Q: What surface does the binder cover on this target, a bacterial DUF2442 domain-containing protein?

The target sequence: MSTSTIDTSFHTASKVSLNDVSLTVDLTDGRTISVPLAWFPRLLHGTPTERQNWRLIAGGTGIHWADLDEDISVENLLSGKSSGESQSSLQKWLALRTSTSPRE

The starting minibinder, 78 residues long: MTKKELIKELKEKGLENSPDMTIRYAKKDGKNYFILGNPKGYLILPIKSKKDLKIIWEVLSKIQREEFRFIYKKYILQ

In silico complex, binder last:
């Protein structure tokens, strides 16, 4: 019978800040990482209100924007990875935003 | 595990109907675990099959399901 503990040493966010050009994430280990907002086209196309409506999820390993249906992994930020969303997926999402006003 | 067993364990750990309960992911020796916790306690759940995922999903709030989907997409789907 093993008494080994589960390894939960993931990098986690403590604070998220955004402006028109940058996404900045403070980590619980004291580091700060800043990336171009354009790495995440859904954030780039979001309004300021939509961008600010974020919350930490999964114990701080992820960041969720409910209004944009966007999740960003802290692990991916540390690895230098931008959005993996295809151009066709992004265009579908953009089209839905412009066409969500139903004609009655 | 069964849904009744999960609910019993959540209650014993002070997690049942806890609005501040979060879901974390852990991996050990190639095995996947979900960790359900709040500041008062936690419960480590091995994920052995899709049935375990379904049972966990059924006890989560709408907000907690957003965390579940993030973990599922990031760590469970290849």
């Amino acid at each position: 019978m093993s008494t080994s503990t589960i390894d939960t040493s993931f990098h986690t966010a403590s604070k998220v800040s955004l402006n028109d050009v940058s996404l900045t994430v403070d980590l619980t280990d004291g580091r700060t990482i800043s990336v171009p907002l354009a790495w995440f086209p859904r954030l780039l196309h979001g309004t300021p209100t939509e961008r600010q409506n974020w919350r930490l999820i999964a114990g701080g390993t992820g960041i969720h924007w409910a209004d944009l249906d966007e999740d960003i992994s802290v692990e991916n930020l540390l690895s230098g990875k931008s959005s993996g969303e295809s151009q066709s997926s992004l265009q579908k999402w953009l089209a839905l935003r412009t066409s969500t006003s139903p004609r009655e | 595990m069964t849904k009744k067993e999960l609910i019993k364990e959540l209650k014993e750990k002070g997690l049942e109907n806890s609005p501040d309960m979060t879901i974390r992911y852990a991996k050990k020796d190639g095995k996947n675990y979900f960790i359900l916790g709040n500041p008062k306690g936690y419960l480590i759940l091995p994920i052995k099959s899709k049935k375990d995922l379904k049972i966990i999903w059924e006890v989560l709030s709408k907000i907690q399901r957003e965390e579940f989907r993030f973990i599922y997409k990031k760590y469970i789907l290849q």

A: It covers two patches. The binder's strands meet the target's N-terminal loop, around Ile6 and Phe10. Its third helix lies across the target's strands and the turn at Ala58, reaching from Arg55 to Ser73 and Asn76. All structures and binding effects here are computed, judged from predicted interfaces rather than measured.

Q: Each step changes the incumbent, the best binder so far. What does K73D do, in the third helix?

A: It is predicted to bind more weakly. Lys73 only grazes the target's Asp71, and with aspartate the complex cannot be placed reliably. Repulsion between the two acids is a plausible cause. The starting design stays.

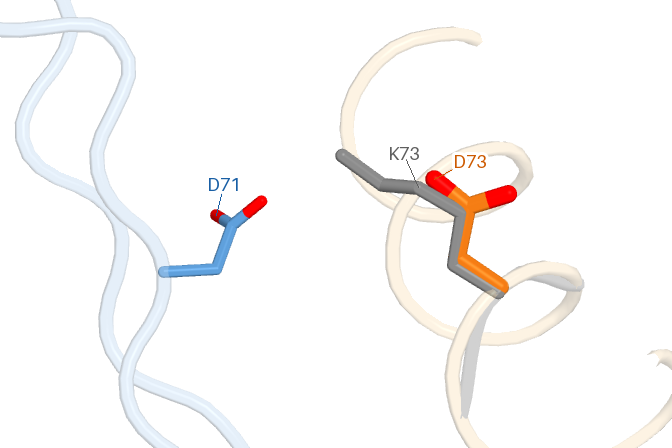
K73D laid onto the earlier pose near Asp71, with the old side chain gray, the new one orange and target residues blue. These views use one predicted model apiece and draw its polar contacts as dashes; the text counts only contacts that most of the models share.

Q: And I71E+K74N, in the same helix?

A: Weaker binding is predicted, with no dependable pose. Ile71 rests against the target's Ala58, while Lys74 lies on its Ser73, forms a salt bridge with Glu75 and hydrogen-bonds to Asn76. A charge on a nonpolar contact could hurt, as could the shorter reach of asparagine. Neither change is kept.

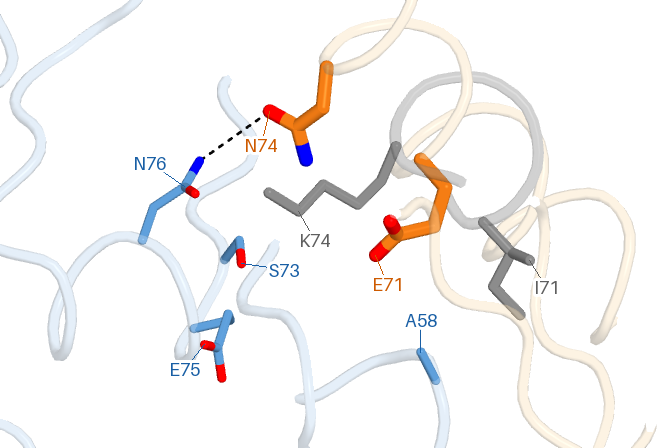
I71E+K74N with the target's Ala58, Ser73, Glu75 and Asn76.

Q: What about Y33D, in the second strand?

A: This is predicted to bind more weakly and is dropped. Tyr33 covers the target's Ile6, and a small, charged aspartate probably makes a poor partner for that greasy side chain. The variant's position is uncertain.

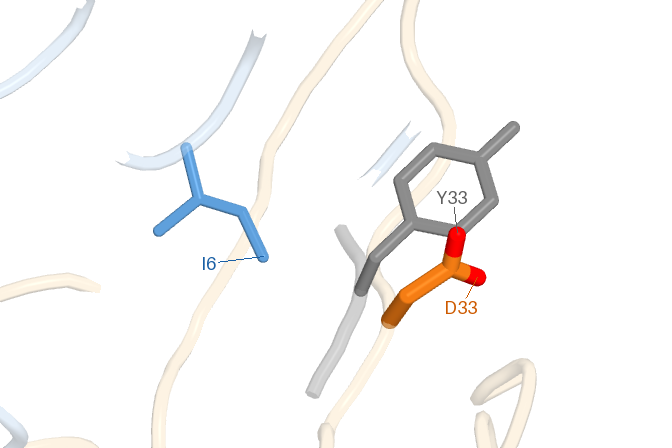
Y33D beside the target's Ile6.

Q: How does K74Y fare, in the third helix?

A: It is predicted to bind far more tightly and becomes the incumbent. The salt bridge to the target's Glu75 goes, but tyrosine lies against Ser73 and Asn76 and hydrogen-bonds to the backbone of Asp71. A broad ring with a polar tip seems to suit this surface better than a flexible charge.

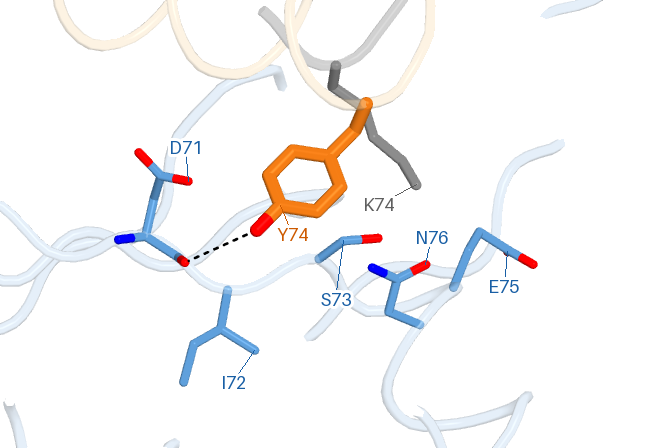
K74Y among the target's Asp71, Ser73, Glu75 and Asn76.

Q: What happens next door, with K73R?

A: Predicted binding is about the same, so lysine stays. Neither side chain holds a consistent contact with the target. Set beside K73D, this suggests that either basic residue will do where an acid is unwelcome.

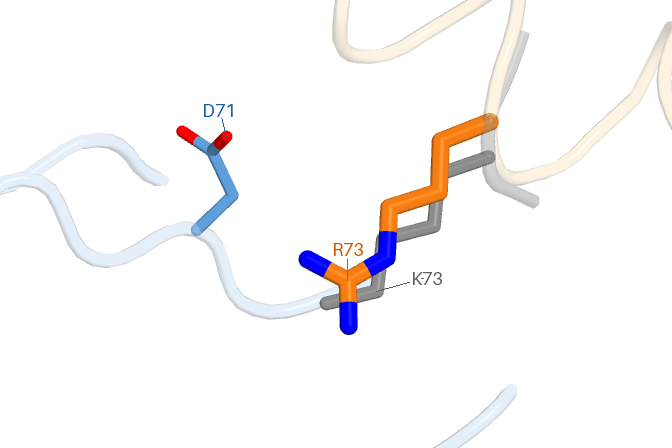
K73R near the target's Asp71.

Q: And E66Q+E67F, earlier in that helix?

A: The pair is predicted to bind much more weakly and is discarded. Glu66 forms a salt bridge with the target's Arg55 and leans on His64; Glu67 lies against Ile57 and hydrogen-bonds to the backbone of Ala58. Both acids disappear together and no reliable pose remains, so their effects cannot be separated.

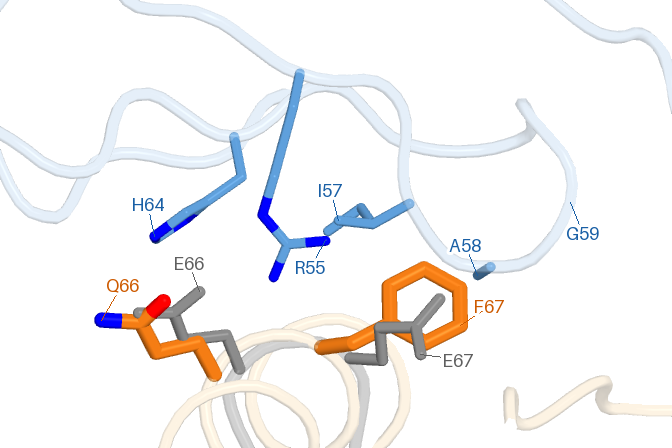
E66Q+E67F laid onto the earlier pose, with the target's Arg55, Ile57, Ala58 and His64.

Q: What does I23S do, in the first strand?

A: Much weaker binding is predicted, so Ile23 stays. Both residues merely brush the target's Ala58 and Gly59, which explains little. Elsewhere, binder Ile63 loses its backbone hydrogen bond to the target's Arg55 and Glu66 leaves His64, although Tyr75 gains hydrogen bonds to Thr61 and Ser73. Perhaps the isoleucine supports the fold that positions the helix.

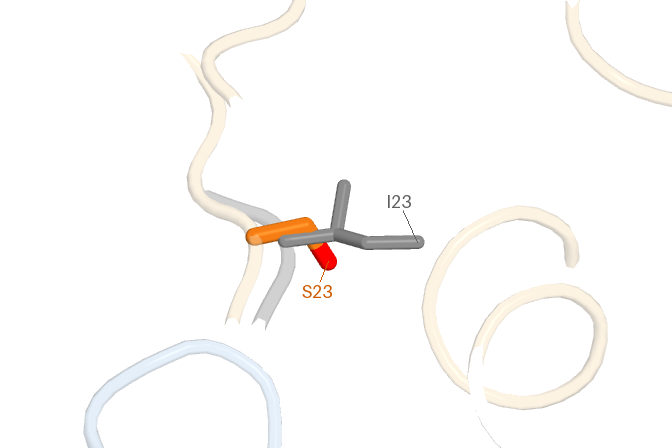
I23S, with no target residue close enough to be drawn.

Q: How about F70L, in the third helix?

A: The variant is predicted to bind far more weakly. Phe70 nestles among the target's Ile57, Ala58, Thr61, Gly62, Asp71 and Ser73, and with leucine the binder has no trustworthy placement. Leucine is hydrophobic too, so the ring's size and flat shape probably matter. Phenylalanine stays.

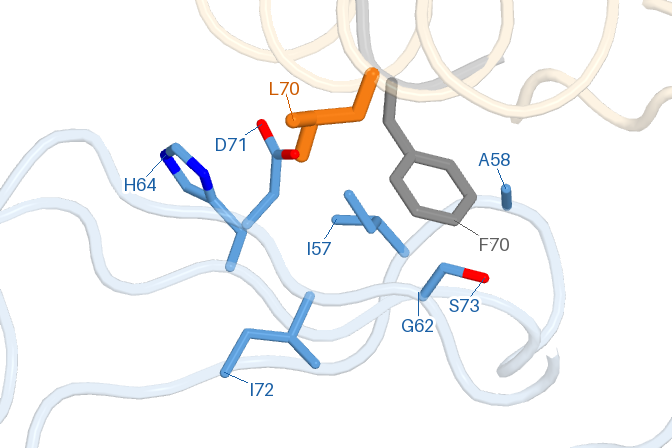
F70L laid onto the earlier pose, among the target's Ile57, Ala58, Gly62, Asp71 and Ser73.

Q: And Y75M, near the end of that helix?

A: It is predicted to bind more tightly and joins K74Y in the incumbent. Tyr75 touches the target's Phe10; methionine keeps that contact and adds Thr61, perhaps because a flexible chain fits between the two patches. The gain comes despite losing the salt bridge from binder Arg69 to target Asp69, and Tyr74's hydrogen bond to the target's Asp71 backbone.

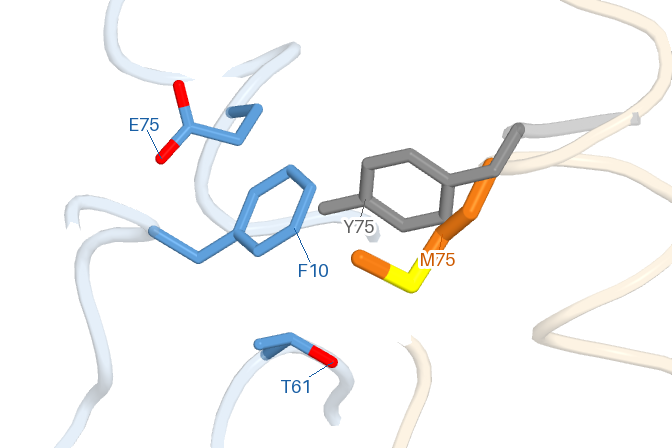
Y75M with the target's Phe10, Thr61 and Glu75.

Q: What comes of Y25R+F70Y, in the first strand and third helix?

A: Binding is predicted to be much weaker, and the pose is unresolved. Arginine replaces a ring that rests on the target's Phe10, while tyrosine adds a hydroxyl to the closely surrounded site by Ile57 and Gly62. Either could be responsible, and neither is carried forward.

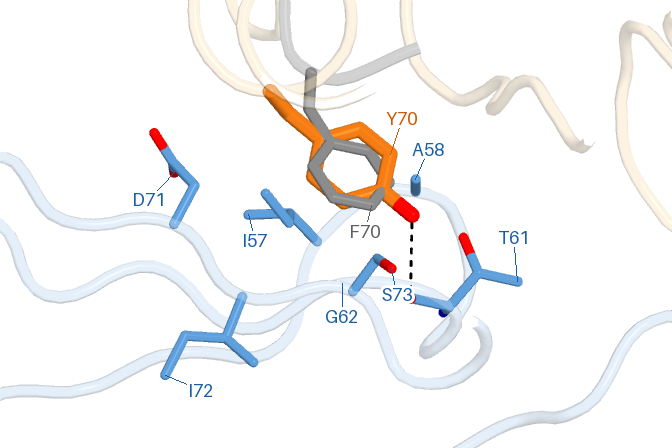
F70Y among the target's Ile57, Ala58, Thr61, Gly62, Asp71 and Ser73.

Q: And K27Y+F70P, in those same two elements?

A: This pair is predicted to bind far more weakly and is set aside, with no credible pose. Lys27 only skims the target's Asp7. Proline removes Phe70's ring and tends to break helices, making it the likelier cause, though the step does not isolate it.

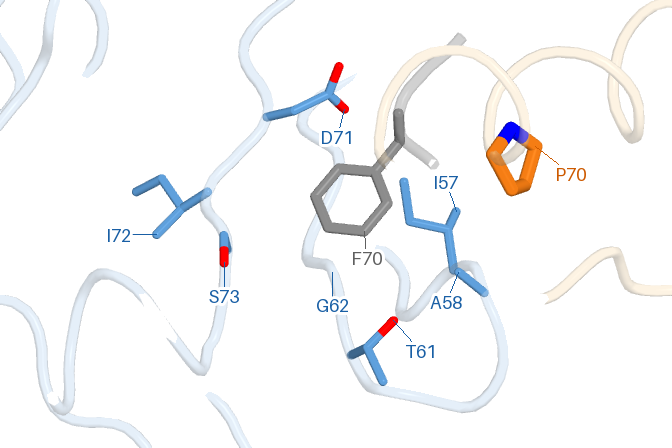
F70P laid onto the earlier pose, near the target's Ile57, Ala58, Gly62 and Ser73.

Q: What about Y25W+I71L?

A: The prediction is much weaker binding, so the incumbent stands. Tyr25 meets the target's Phe10 and Ile71 its Ala58, but the variant cannot be placed with confidence. Both changes preserve chemical character, which suggests that shape matters at one or both positions.

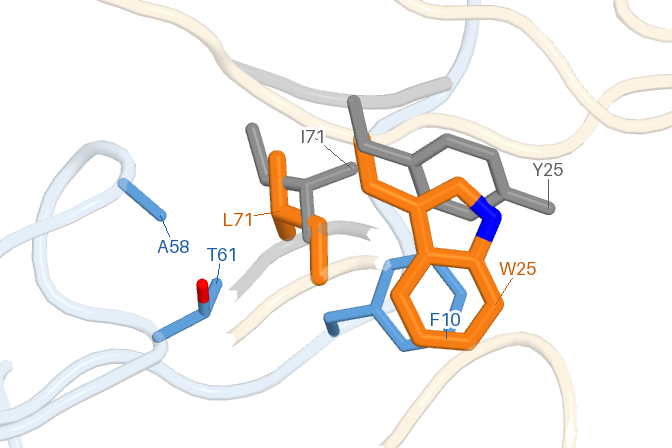
Y25W+I71L with the target's Phe10, Ala58 and Thr61.

Q: How does E67R+I71K turn out?

A: It is predicted to bind much more weakly and is not kept. The binder adopts a different pose. In place of the old contacts with the target's Ile57 and Ala58, Arg67 pairs with its Asp69, and Lys71 lies against Glu85, close to the like charge of Arg42. The original site seems unable to accommodate these long positive side chains together.

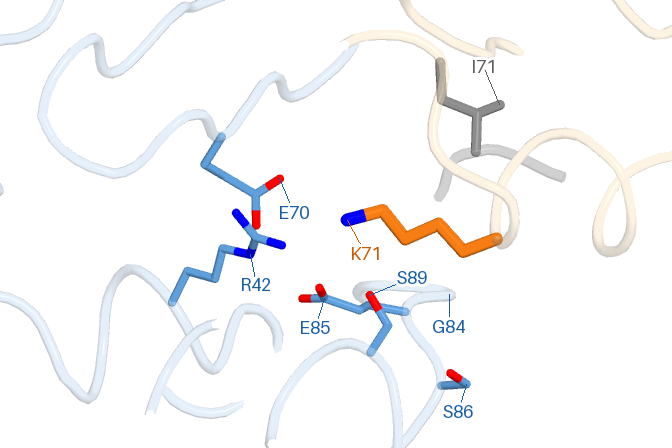
I71K with the old binder laid onto the new pose, near the target's Arg42, Glu70 and Glu85.

Q: And E9K, in the first helix?

A: Predicted binding hardly moves. Neither residue engages the target consistently, which probably explains why reversing the charge is tolerated. Binder Ala26 picks up a contact with the target's Ile6, but the incumbent keeps Glu9.

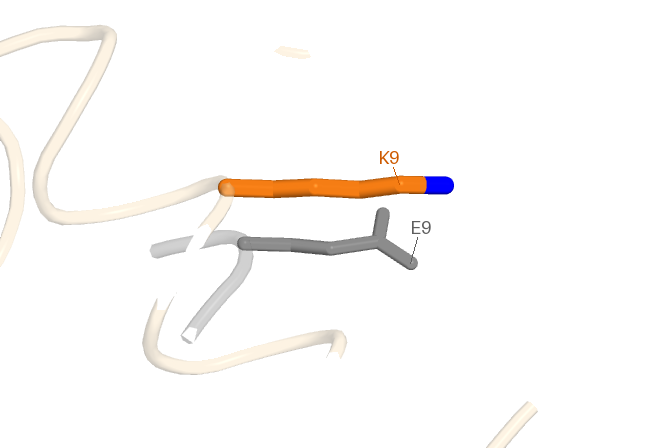
E9K, with no target residue near enough to be shown.

Q: What does E67F+Y74V do?

A: Far weaker binding is predicted, without a reliable pose, and both changes are dropped. Phenylalanine cannot make Glu67's hydrogen bond to the target's Ala58 backbone, and valine offers Ser73 much less surface than Tyr74 does. Either loss might account for it.

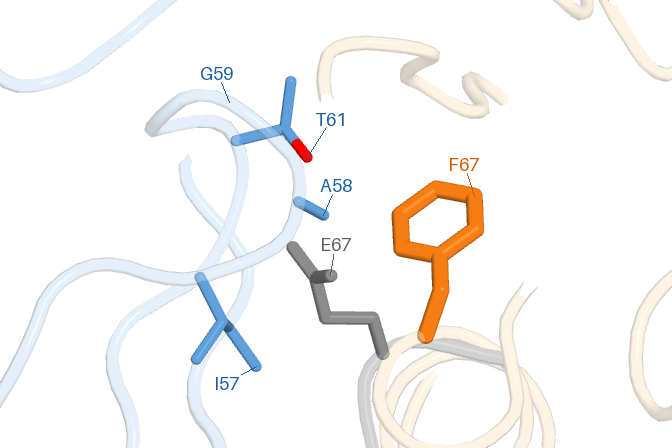
E67F beside the target's Ile57, Ala58, Gly59 and Thr61.

Q: And E66Q+Q78D, which includes the binder's C-terminus?

A: These are predicted to bind much more weakly, so the incumbent holds. Gln66 still touches the target's His64, but the salt bridge to Arg55 becomes a hydrogen bond with a neutral side chain. Gln78 hydrogen-bonds to the target's Asn76, whereas aspartate only grazes Asn76 and Lys81. Both polar links look weakened, and the cost cannot be assigned to one.

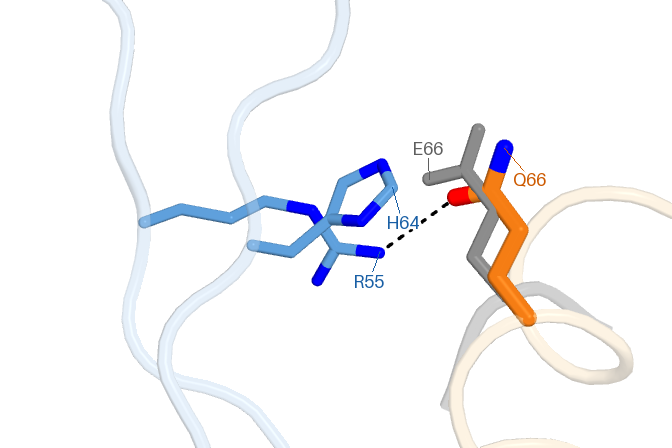
E66Q with the target's Arg55 and His64.

Q: What about A26G+Y42H, in the first and third strands?

A: The pair is predicted to bind more tightly, and both changes enter the incumbent. Ala26 lightly touches the target's Ile6 and Phe10; glycine lightly touches Ile6, Asp7 and Thr8. Position 42 has no lasting target contact either way. Removing a methyl group may let the target's loop settle against the strand, but the contacts do not establish that or show which change helps.

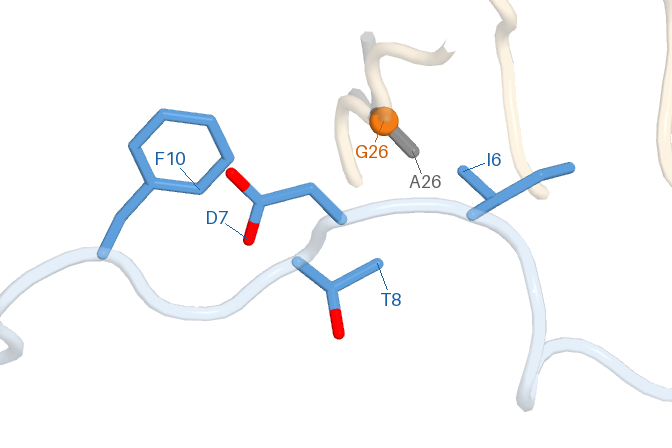
A26G beside the target's Ile6, Asp7, Thr8 and Phe10.

Q: And I44V, also in the third strand?

A: It is predicted to bind about as tightly, and isoleucine stays. Ile44 sits against the target's Thr3 and Ile6, while the shorter valine just reaches Ile6. That extra coverage apparently contributes little.

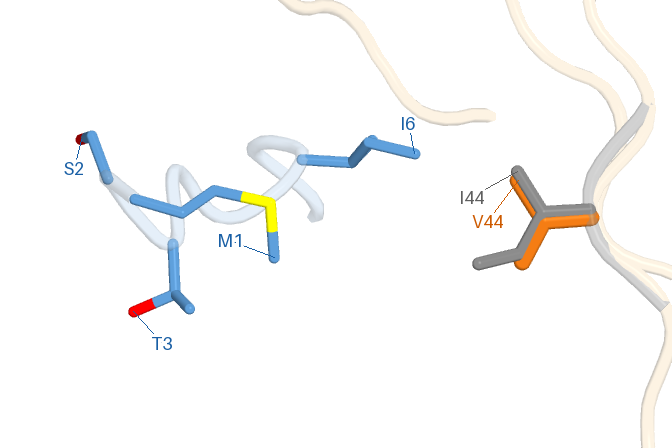
I44V with the target's Met1, Ser2, Thr3 and Ile6.

Q: What does F70M do?

A: It is predicted to bind far more weakly, leaving the incumbent unchanged. Phe70's contacts around the target's Ile57, Gly62 and Ser73 give way to an uncertain pose. Like leucine, methionine is nonpolar but apparently cannot stand in for the flat ring.

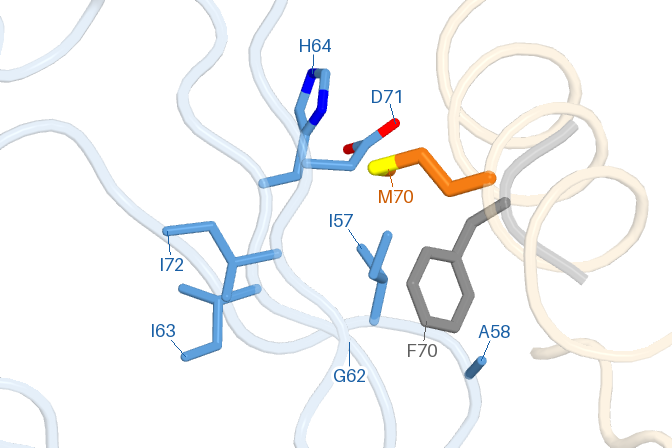
F70M laid onto the earlier pose, among the target's Ile57, Ala58, Gly62, His64 and Asp71.

Q: Which design comes out best overall?

A: The one carrying A26G+Y42H+K74Y+Y75M. It is predicted to bind far more tightly than the starting design, with a confidently modelled interface that includes a backbone-to-backbone hydrogen bond between binder Lys27 and target Asp7.

Its sequence: MTKKELIKELKEKGLENSPDMTIRYGKKDGKNYFILGNPKGHLILPIKSKKDLKIIWEVLSKIQREEFRFIYKYMILQ

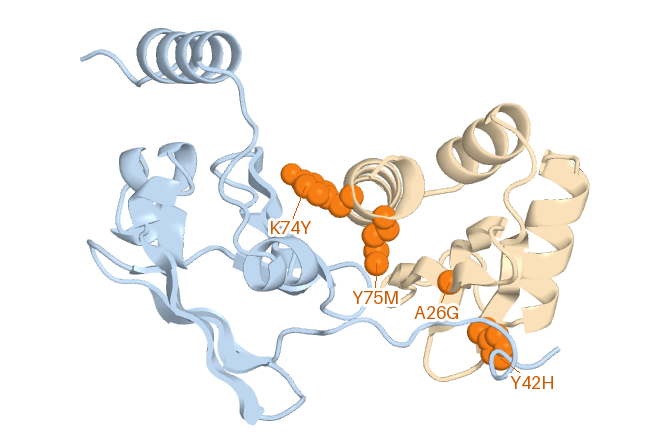
The final complex, with the target pale blue, the binder pale orange and the side chains that differ from the start as orange spheres.

Q: So what does this target want from a binder?

A: The predictions favor a helix centered on Phe70, its ring set among the target's Ile57, Ala58, Gly62 and Ser73. They favor tyrosine at binder position 74, against the target's Ser73, and methionine at 75, spanning its Phe10 and Thr61. They also favor keeping Glu66 for the target's Arg55, Glu67 for its Ala58 backbone and Ile71 against Ala58, although those positions are only changed in pairs.

On the binder's strands, the favored arrangement has Tyr33 and Tyr25 covering the target's Ile6 and Phe10, Ile23 retained, and Gly26 together with His42. Position 44 accepts isoleucine or valine, 73 either lysine or arginine, and 9 either charge. The predictions argue against aspartate at 33 or 73, serine at 23, positive charges at 67 and 71 together, and, above all, trading Phe70's ring for an aliphatic chain.